# Mutating a nanobody against a Burkholderia DjlA-domain protein

The target is a co-chaperone DjlA N-terminal domain-containing protein from Burkholderia.

Target sequence: MRSYPQNSPQAAARIVALMLVADGHVDRREEQVIEALDVYGQLGLDAAQFARIMKDLHEDRQTSHFHATSHLGATTVNMLTHEIDAPILRRKVLQLCFAVIAADGFLADGEIETIRLILNAWAPSST

Starting nanobody, numbered sequentially: QVQLQESGGGLVQPGGSLRLSCAASGTVSEYTLMGWYRQAPGKERELVASILSDVGTNYAESVEGRFTISRDNVKNTLYLQMNSLKPEDTAMYYCRDFVSDSWGQGTQVTVSS

This is the structural model for those sequences.
């Protein structure tokens, strides 16, 4: 995984992007929610910058031998969540993630596990 | 860990209402994702509704518009307001805290025609 600056728009966008691909690919409903909520603009990016983040995430996951399992997902989530420590940005990221995964009125198991890992990583008293 | 205790289940006629409660105790995270599941006899447990802190809610299609999930942060209590109840809503209802992966013991809801 490449590194982004702490609390950068790119670091935040990559967590949302990871949520979008948690079950393998982005579906049409998720794309429609991204556009309707102006996900890119809320993160301080445009559509081309977000597409670059998605492409880079895909490439970084392809060069890893471990990305196909939930344990590998936990390692990835822990790496990415460490780039965000500002409480306001964490809340924004969680808002966008939940809105996107809830778009079809159903939470897939992979989405549930991914968001659980994010919440555990950002829990102030969790060990 | 988090300990969860459900209450508020019972027997109700079709079209009636019930309000389920889930009291949470123990270590409580600043960011909480909680939900209600149900399991009818002979069926798999299914997610009915979920809530992420004060961020958002989500509902299964079968209960959209009839059920409302909410949380009282002061009491650390999760609620499920169930309106316009139908016989197919008959199930054991369980509260879950996703962060700690904790479950309650369940409360029975029976909607009899």
């Amino acid at each position: 995984m490449r590194s982004y600056p702490q609390n950068s728009p790119q670091a935040a966008a990559r967590i949302v992007a990871l949520m979008l691909v948690a079950d393998g690919h982005v579906d049409r409903r998720e794309e429609q929610v991204i556009e309707a909520l102006d996900v890119y603009g809320q993160l301080g990016l445009d559509a081309a910058q977000f597409a670059r983040i998605m492409k880079d995430l895909h490439e970084d996951r392809q060069t890893s031998h471990f990305h196909a399992t939930s344990h590998l997902g936990a390692t990835t989530v822990n790496m990415l969540t460490h780039e965000i420590d500002a409480p306001i940005l964490r809340r924004k990221v969680l808002q966008l993630c939940f809105a996107v995964i809830a778009a079809d009125g159903f939470l897939a198991d992979g989405e549930i596990e991914t968001i659980r890992l994010i919440l555990n990583a950002w829990a102030p008293s969790s060990t | 860990q988090v300990q969860l205790q459900e209450s508020g289940g019972g027997l109700v006629q079709p079209g009636g209402s019930l309000r389920l409660s889930c009291a949470a105790s123990g270590t409580v995270s600043e960011y909480t994702l909680m939900g209600w599941y149900r399991q009818a006899p002979g069926k798999e447990r299914e997610l009915v509704a979920s809530i992420l802190s004060d961020v958002g809610t989500n509902y299964a299609e079968s209960v959209e518009g009839r059920f409302t999930i909410s949380r009282d942060n002061v009491k650390n209590t999760l609620y499920l307001q169930m309106n316009s109840l139908k016989p197919e809503d008959t199930a054991m209802y369980y509260c879950r805290d996703f962060v700690s992966d904790s479950w309650g013991q369940g409360t029975q809801v029976t909607v009899s025609s």

All structures and binding outcomes here are computational predictions, and none has been measured.

## 1. Ser29 to Thr, Asp54 to Arg, Val55 to Ile

What should we expect from mutating the binder's Ser29 to Thr, Asp54 to Arg and Val55 to Ile?

Result: Little effect on predicted binding, so the starting nanobody remains the working design.

Ile55 reaches target Arg91 and Leu94 as well as Gln95. Arg54 trades a salt bridge with target Arg91 for a backbone hydrogen bond, bringing like charges together, and Thr29 makes no lasting contact. Gains and losses may cancel.

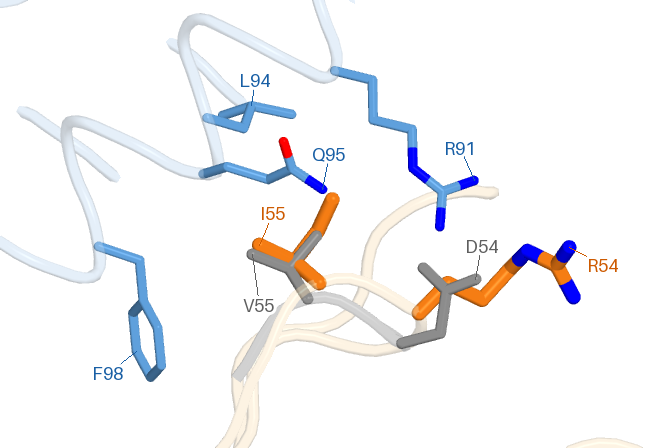
Val55 to Ile and Asp54 to Arg, old side chains gray and new orange, with target Arg91, Leu94 and Gln95 in blue. The close-ups each come from a single predicted structure, whose polar contacts are dashed; some don't hold up in repeat predictions, and the text doesn't count them.

## 2. Val55 to Leu

Would Val55 to Leu disrupt binding?

Result: No, it is predicted to enhance binding, and Leu55 joins the working design.

Valine rests on target Gln95 alone. Leucine also covers Arg91 and Leu94 on that helix and adds a backbone hydrogen bond to Gln95, while binder Ser50 meets target Phe98. The longer hydrophobic side chain probably fills this surface better.

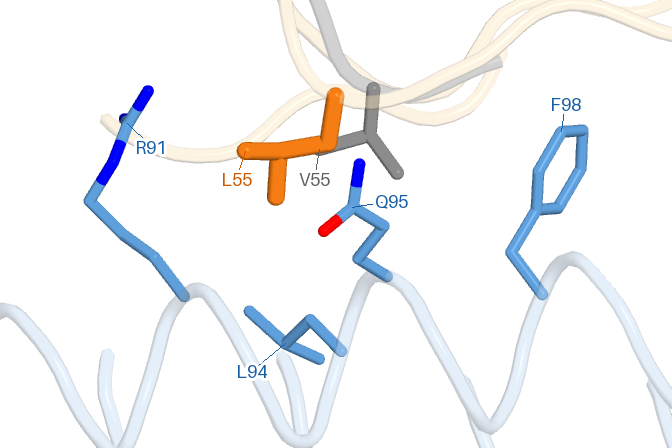
Val55 to Leu beside target Arg91, Leu94 and Gln95.

## 3. Ile51 to Val

Suppose we introduce Ile51 to Val. What happens to binding?

Result: Predicted binding stays put, and so does the working design.

Either residue only grazes target Phe98, so the missing methyl group probably matters little. A new contact between binder Thr27 and target Ser126 brings no evident benefit.

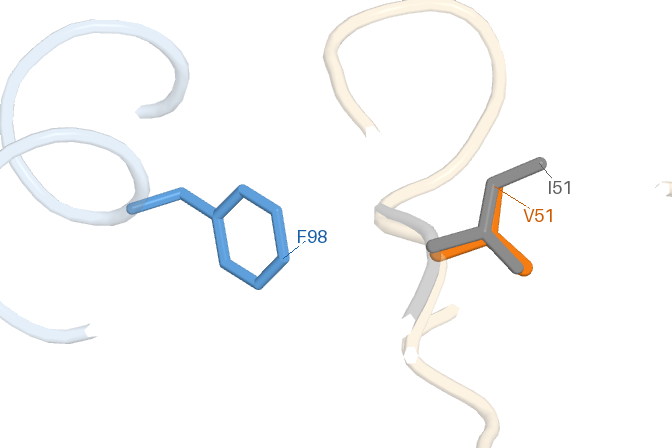
Ile51 to Val near target Phe98.

## 4. Glu30 to Leu

Does Glu30 to Leu improve or worsen binding?

Result: Neither; it looks neutral in the prediction and is set aside.

Glutamate skims target Trp122 and Pro124, whereas leucine settles against Ala123. Binder Tyr31 loses target Trp122, however, perhaps making this an even trade.

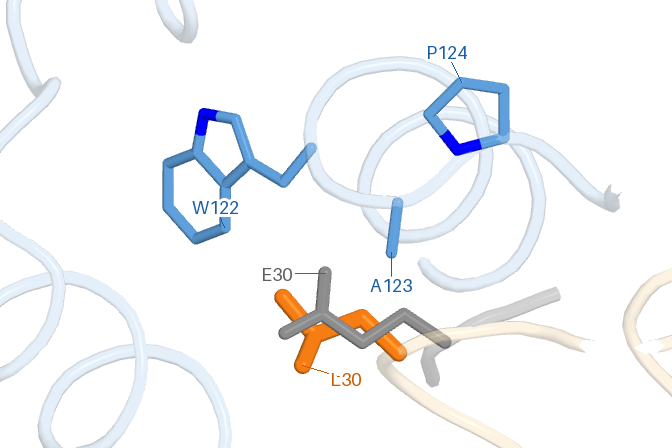
Glu30 to Leu beside target Trp122, Ala123 and Pro124.

## 5. Gly56 to Tyr

What is the expected effect of Gly56 to Tyr?

Result: It is expected to diminish binding, so Gly56 stays.

Tyrosine lies against target Phe98 and Ala99, where glycine offered almost nothing. But binder Leu52 loses target Leu119, binder Leu55 loses target Leu94, and binder Asn58 loses its hydrogen bond to target Ala102. The ring seems to displace useful neighbours.

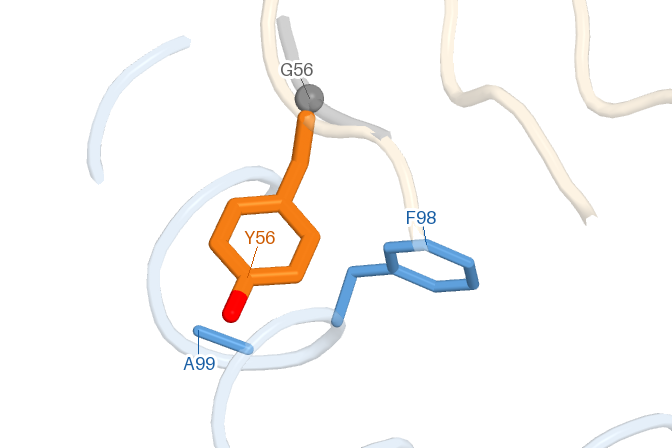
Gly56 to Tyr beside target Phe98 and Ala99.

## 6. Leu52 to Phe, Leu55 to Ile, Phe98 to Leu

Would mutating the binder's Leu52 to Phe, Leu55 to Ile and Phe98 to Leu disrupt binding?

Result: Yes, predicted binding is severely disrupted, and the mutant is dropped.

Phe52 adds target Ile115, but Ile55 retains only its packing against target Gln95. Binder position 98 loses target Leu107 and a backbone hydrogen bond to Arg116. We cannot blame any one mutation.

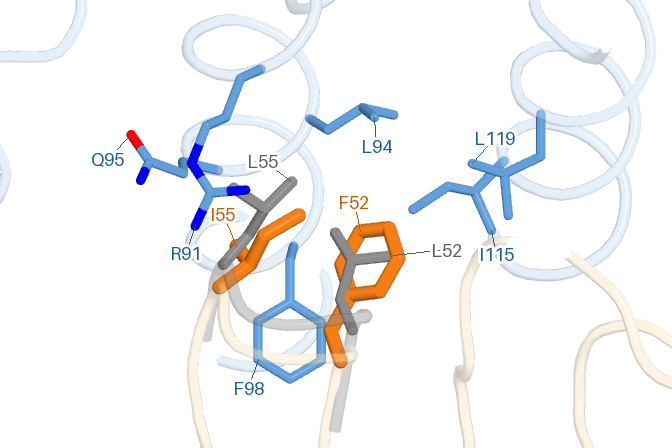
Leu52 to Phe and Leu55 to Ile among target Leu94, Gln95, Phe98 and Ile115.

## 7. Leu33 to Ser

If we introduce Leu33 to Ser, what happens to binding?

Result: Predicted binding decreases sharply, so Leu33 stays.

Leucine sits against target Phe98 and Ile115, and the serine mutant cannot be placed reliably on the target. A small polar side chain presumably covers this hydrophobic patch poorly.

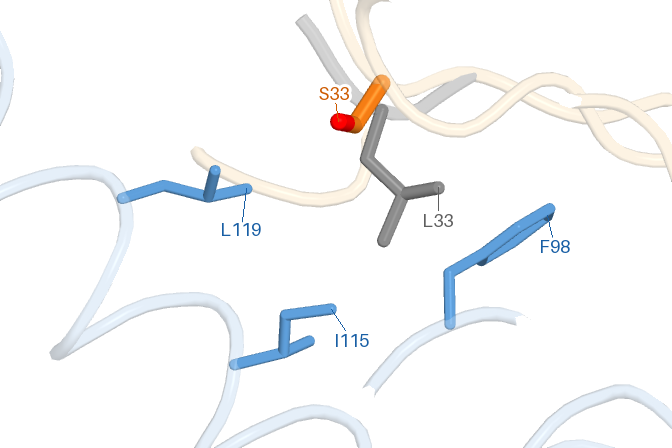
Leu33 to Ser, overlaid on the working design's pose, with target Phe98, Ile115 and Leu119.

## 8. Leu55 to Gly

Can you tell whether Leu55 to Gly improves or worsens binding?

Result: It greatly worsens predicted binding and is discarded.

No convincing arrangement of the complex emerges. Glycine removes the side chain that covered target Arg91, Leu94 and Gln95, and may also loosen the binder's CDR2 loop.

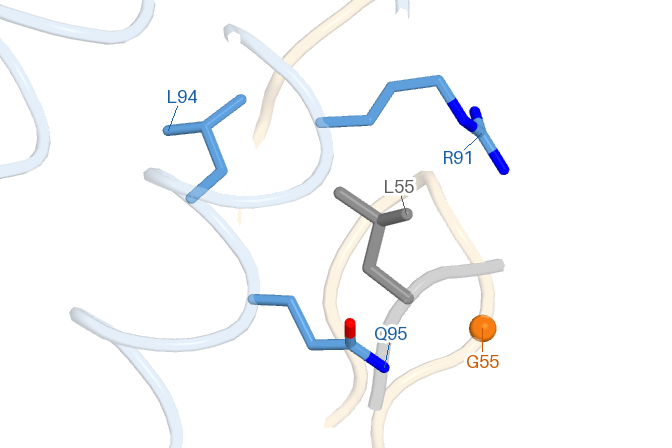
Leu55 to Gly, overlaid on the working design's pose, with target Arg91, Leu94 and Gln95.

## 9. Leu33 to Ile

What effect would you expect from Leu33 to Ile?

Result: Binding is expected to weaken, so leucine is retained.

Isoleucine keeps target Phe98 and exchanges Ile115 for Leu119. Elsewhere, backbone hydrogen bonds to target Gln95 and Arg116 disappear, as does binder Tyr31's contact with target Trp122. The two side chains are isomers, so shape appears to matter alongside hydrophobicity.

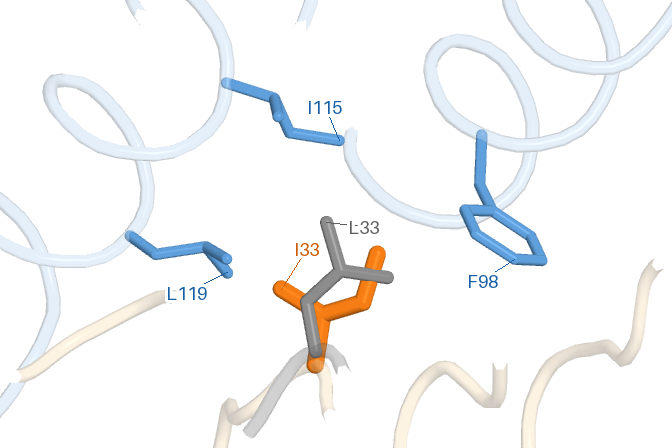
Leu33 to Ile beside target Phe98, Ile115 and Leu119.

## 10. Leu55 to Tyr

Would Leu55 to Tyr disrupt binding?

Result: Yes, modelled binding weakens, and Leu55 stays.

Tyrosine still meets target Arg91, Leu94 and Gln95, but lacks the backbone hydrogen bond to Gln95. Its bulky, rigid ring may fit the helix less comfortably.

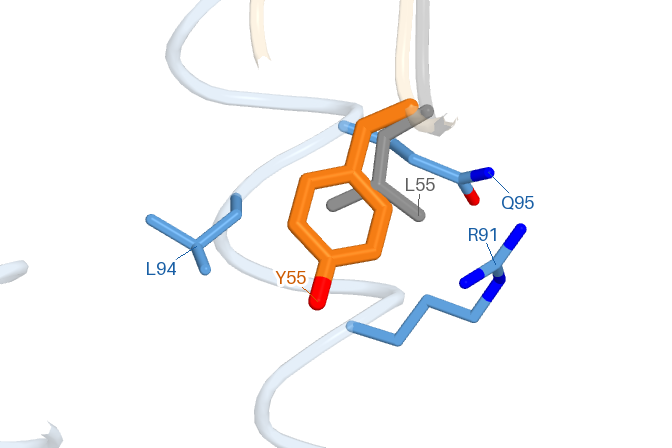
Leu55 to Tyr beside target Arg91, Leu94 and Gln95.

## 11. Gly56 to Leu, Asn58 to Tyr, Asp101 to Glu

Suppose we combine Gly56 to Leu, Asn58 to Tyr and Asp101 to Glu. What happens?

Result: Computed binding falls steeply, and none is kept.

In the working design, Asn58 hydrogen-bonds to the backbone of target Ala102, and Asp101 forms a salt bridge with target Arg116. The mutant's placement is too uncertain to show what survives. Crowding at position 56 would fit the earlier tyrosine result, but is not isolated here.

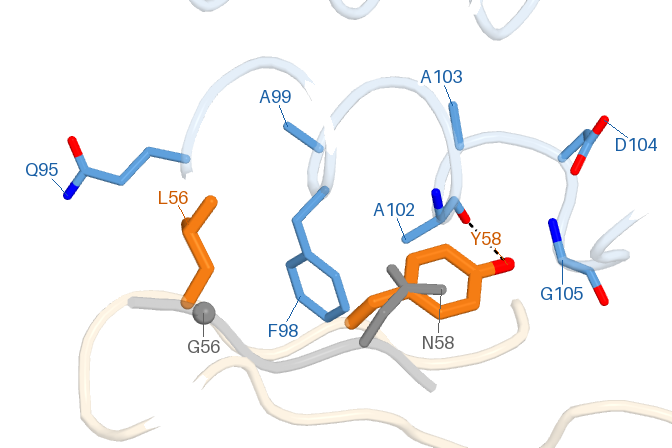
Asn58 to Tyr and Gly56 to Leu near target Phe98, Ala99 and Ala102.

## 12. Leu52 to Val

Would you say Leu52 to Val improves or worsens binding?

Result: It worsens predicted binding by a wide margin, so Leu52 stays.

Leucine spans target Leu94, Phe98 and Leu119. With valine the nanobody shifts, and this position meets target Phe98 and Ala102. Binder Asp54 loses its salt bridge, and binder Tyr31 and Leu55 lose packing. Leucine's reach probably helps seat the whole interface.

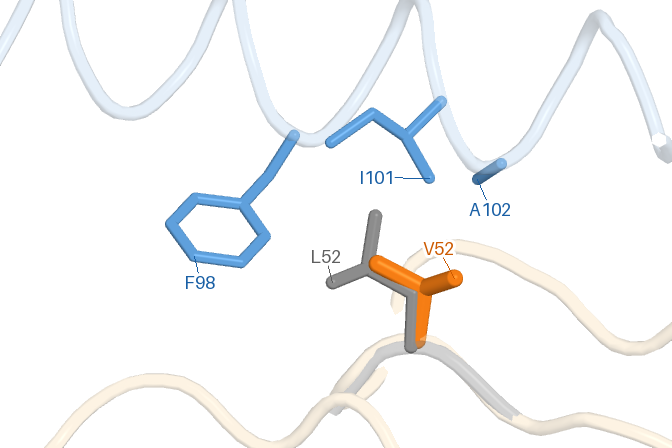
Leu52 to Val, with the old binder overlaid on the new pose, near target Phe98, Ile101 and Ala102.

## 13. Leu55 to Lys

Briefly, what should Leu55 to Lys do to binding?

Result: It is expected to diminish binding greatly and is not kept.

The mutant has no dependable binding position. Lysine would bring a positive charge beside target Arg91 and hydrophobic Leu94, a likely mismatch where leucine fitted.

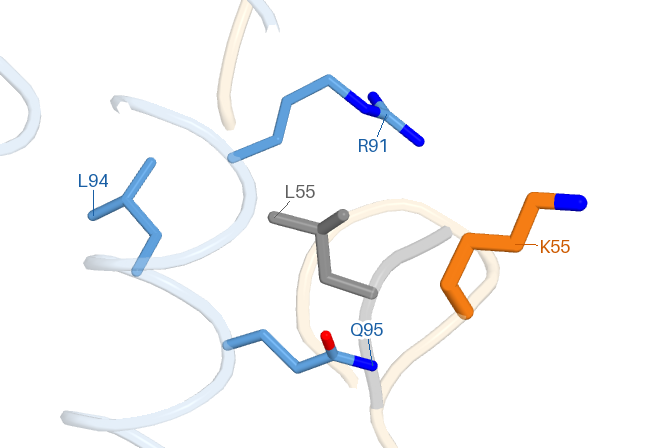
Leu55 to Lys, overlaid on the working design's pose, with target Arg91, Leu94 and Gln95.

## 14. Glu30 to Leu, Ile51 to Val, Asn58 to Gly

Would Glu30 to Leu, Ile51 to Val and Asn58 to Gly together disrupt binding?

Result: No, they enhance predicted binding, and all three enter the working design.

Leu30 rests on target Ala123, and Val51 remains peripheral. Gly58 gives up asparagine's packing against target Phe98 and Ala102, along with its hydrogen bond. Binder Tyr31 loses target Trp122, and binder Leu55 its hydrogen bond. These contacts do not explain the gain. The first two mutations were neutral separately, which points to glycine or to the combination.

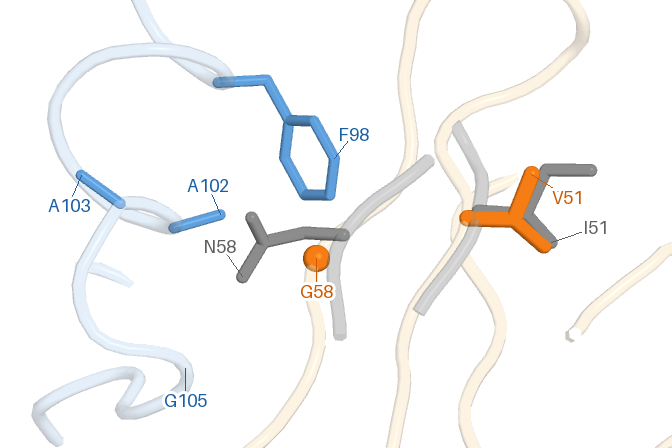
Asn58 to Gly and Ile51 to Val near target Phe98, Ala102 and Gly105.

## 15. Leu33 to Trp, Arg96 to Tyr, Val99 to Gln

What happens if we introduce Leu33 to Trp, Arg96 to Tyr and Val99 to Gln?

Result: Predicted binding drops sharply, and the working design stands.

Binder Leu33 and Val99 both contact target Leu119, while binder Arg96 only brushes target Ile112. The mutant yields no trustworthy complex. Added bulk and polarity around Leu119 could be responsible, though the mutations cannot be separated.

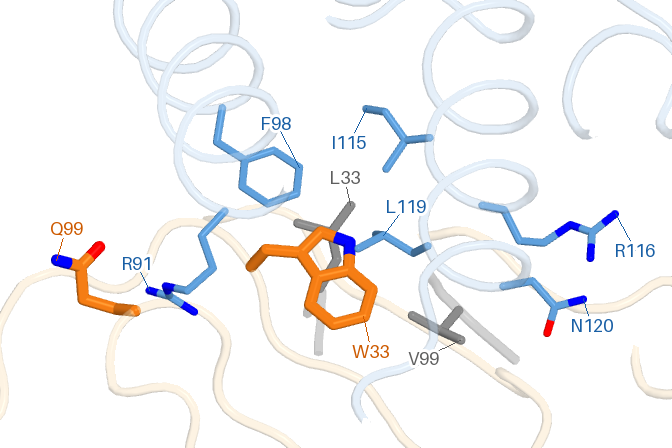
Leu33 to Trp and Val99 to Gln near target Phe98, Ile115 and Leu119.

## 16. Gly58 to Leu

Can you say whether Gly58 to Leu improves or worsens binding?

Result: Neither; modelled binding is about the same, and Gly58 stays.

Leucine reaches target Phe98, Ala102, Gly105 and Leu107, where glycine made scarcely any contact. More contact need not mean stronger predicted binding.

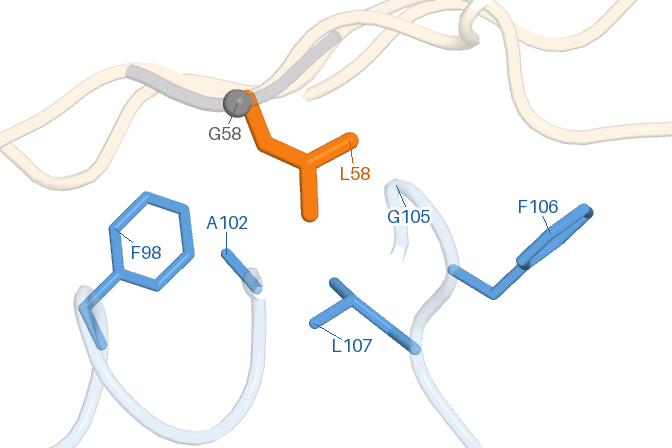
Gly58 to Leu among target Phe98, Ala102, Gly105 and Leu107.

## 17. Thr57 to Ser

What is the expected effect of Thr57 to Ser?

Result: Essentially no effect on binding is expected, and Thr57 stays.

Both residues sit at the fringe of target Phe98, so threonine's methyl group probably contributes little.

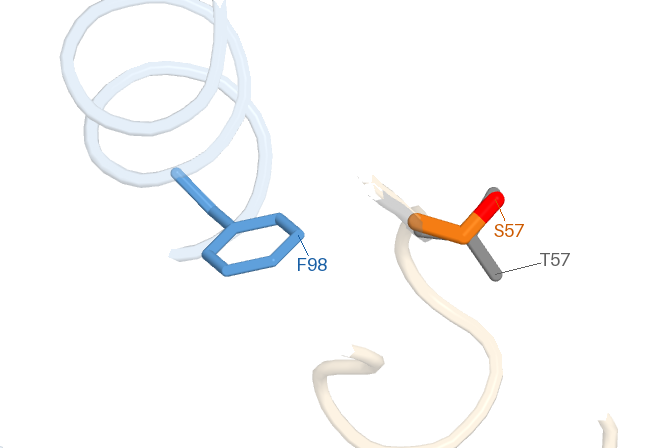
Thr57 to Ser near target Phe98.

## 18. Ser50 to Glu, Val51 to Tyr, Thr57 to Trp

Would Ser50 to Glu, Val51 to Tyr and Thr57 to Trp disrupt binding?

Result: Yes, predicted binding suffers badly, and none is adopted.

All three existing residues lightly touch target Phe98, and Ser50 also borders target Leu107. The mutant's position is unresolved. A charge beside this hydrophobic surface, or two large rings distorting CDR2, might be the cause.

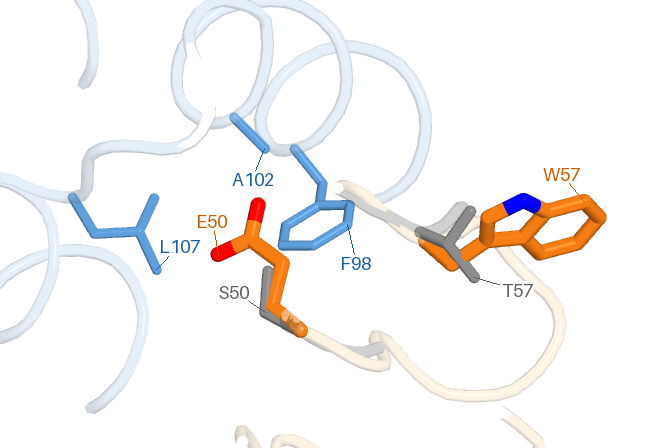
Ser50 to Glu and Thr57 to Trp, overlaid on the working design's pose, with target Phe98, Ala102 and Leu107.

## What does this target want?

The best design is mutant 14, carrying Glu30 to Leu, Ile51 to Val, Val55 to Leu and Asn58 to Gly. It is predicted to bind far better than the start, with moderate confidence in its modelled interface.

Final sequence: QVQLQESGGGLVQPGGSLRLSCAASGTVSLYTLMGWYRQAPGKERELVASVLSDLGTGYAESVEGRFTISRDNVKNTLYLQMNSLKPEDTAMYYCRDFVSDSWGQGTQVTVSS

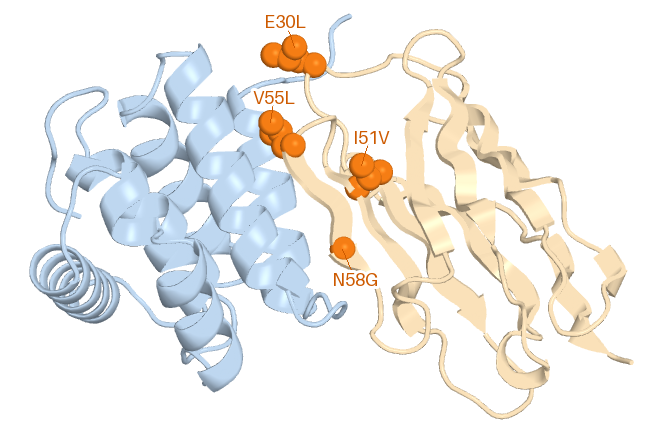
The final complex, target pale blue and binder pale orange, with side chains that differ from the start as orange spheres.

The predictions favor hydrophobic cover over the target's helical Leu94, Phe98 and Leu119, supplied by leucines at binder positions 33, 52 and 55. Around them, binder Tyr31 and Val99 meet target Leu119, binder Leu47 and Phe98 meet target Leu107, and binder Asp54 pairs with target Arg91, though no mutant tests these individually.

Binder position 58 accepts glycine or leucine, position 30 glutamate or leucine, and positions 51 and 57 tolerate slight trimming. The predictions disfavor bulk at position 56, a positive charge or aromatic ring at 55, and shrinking or reshaping the three central leucines.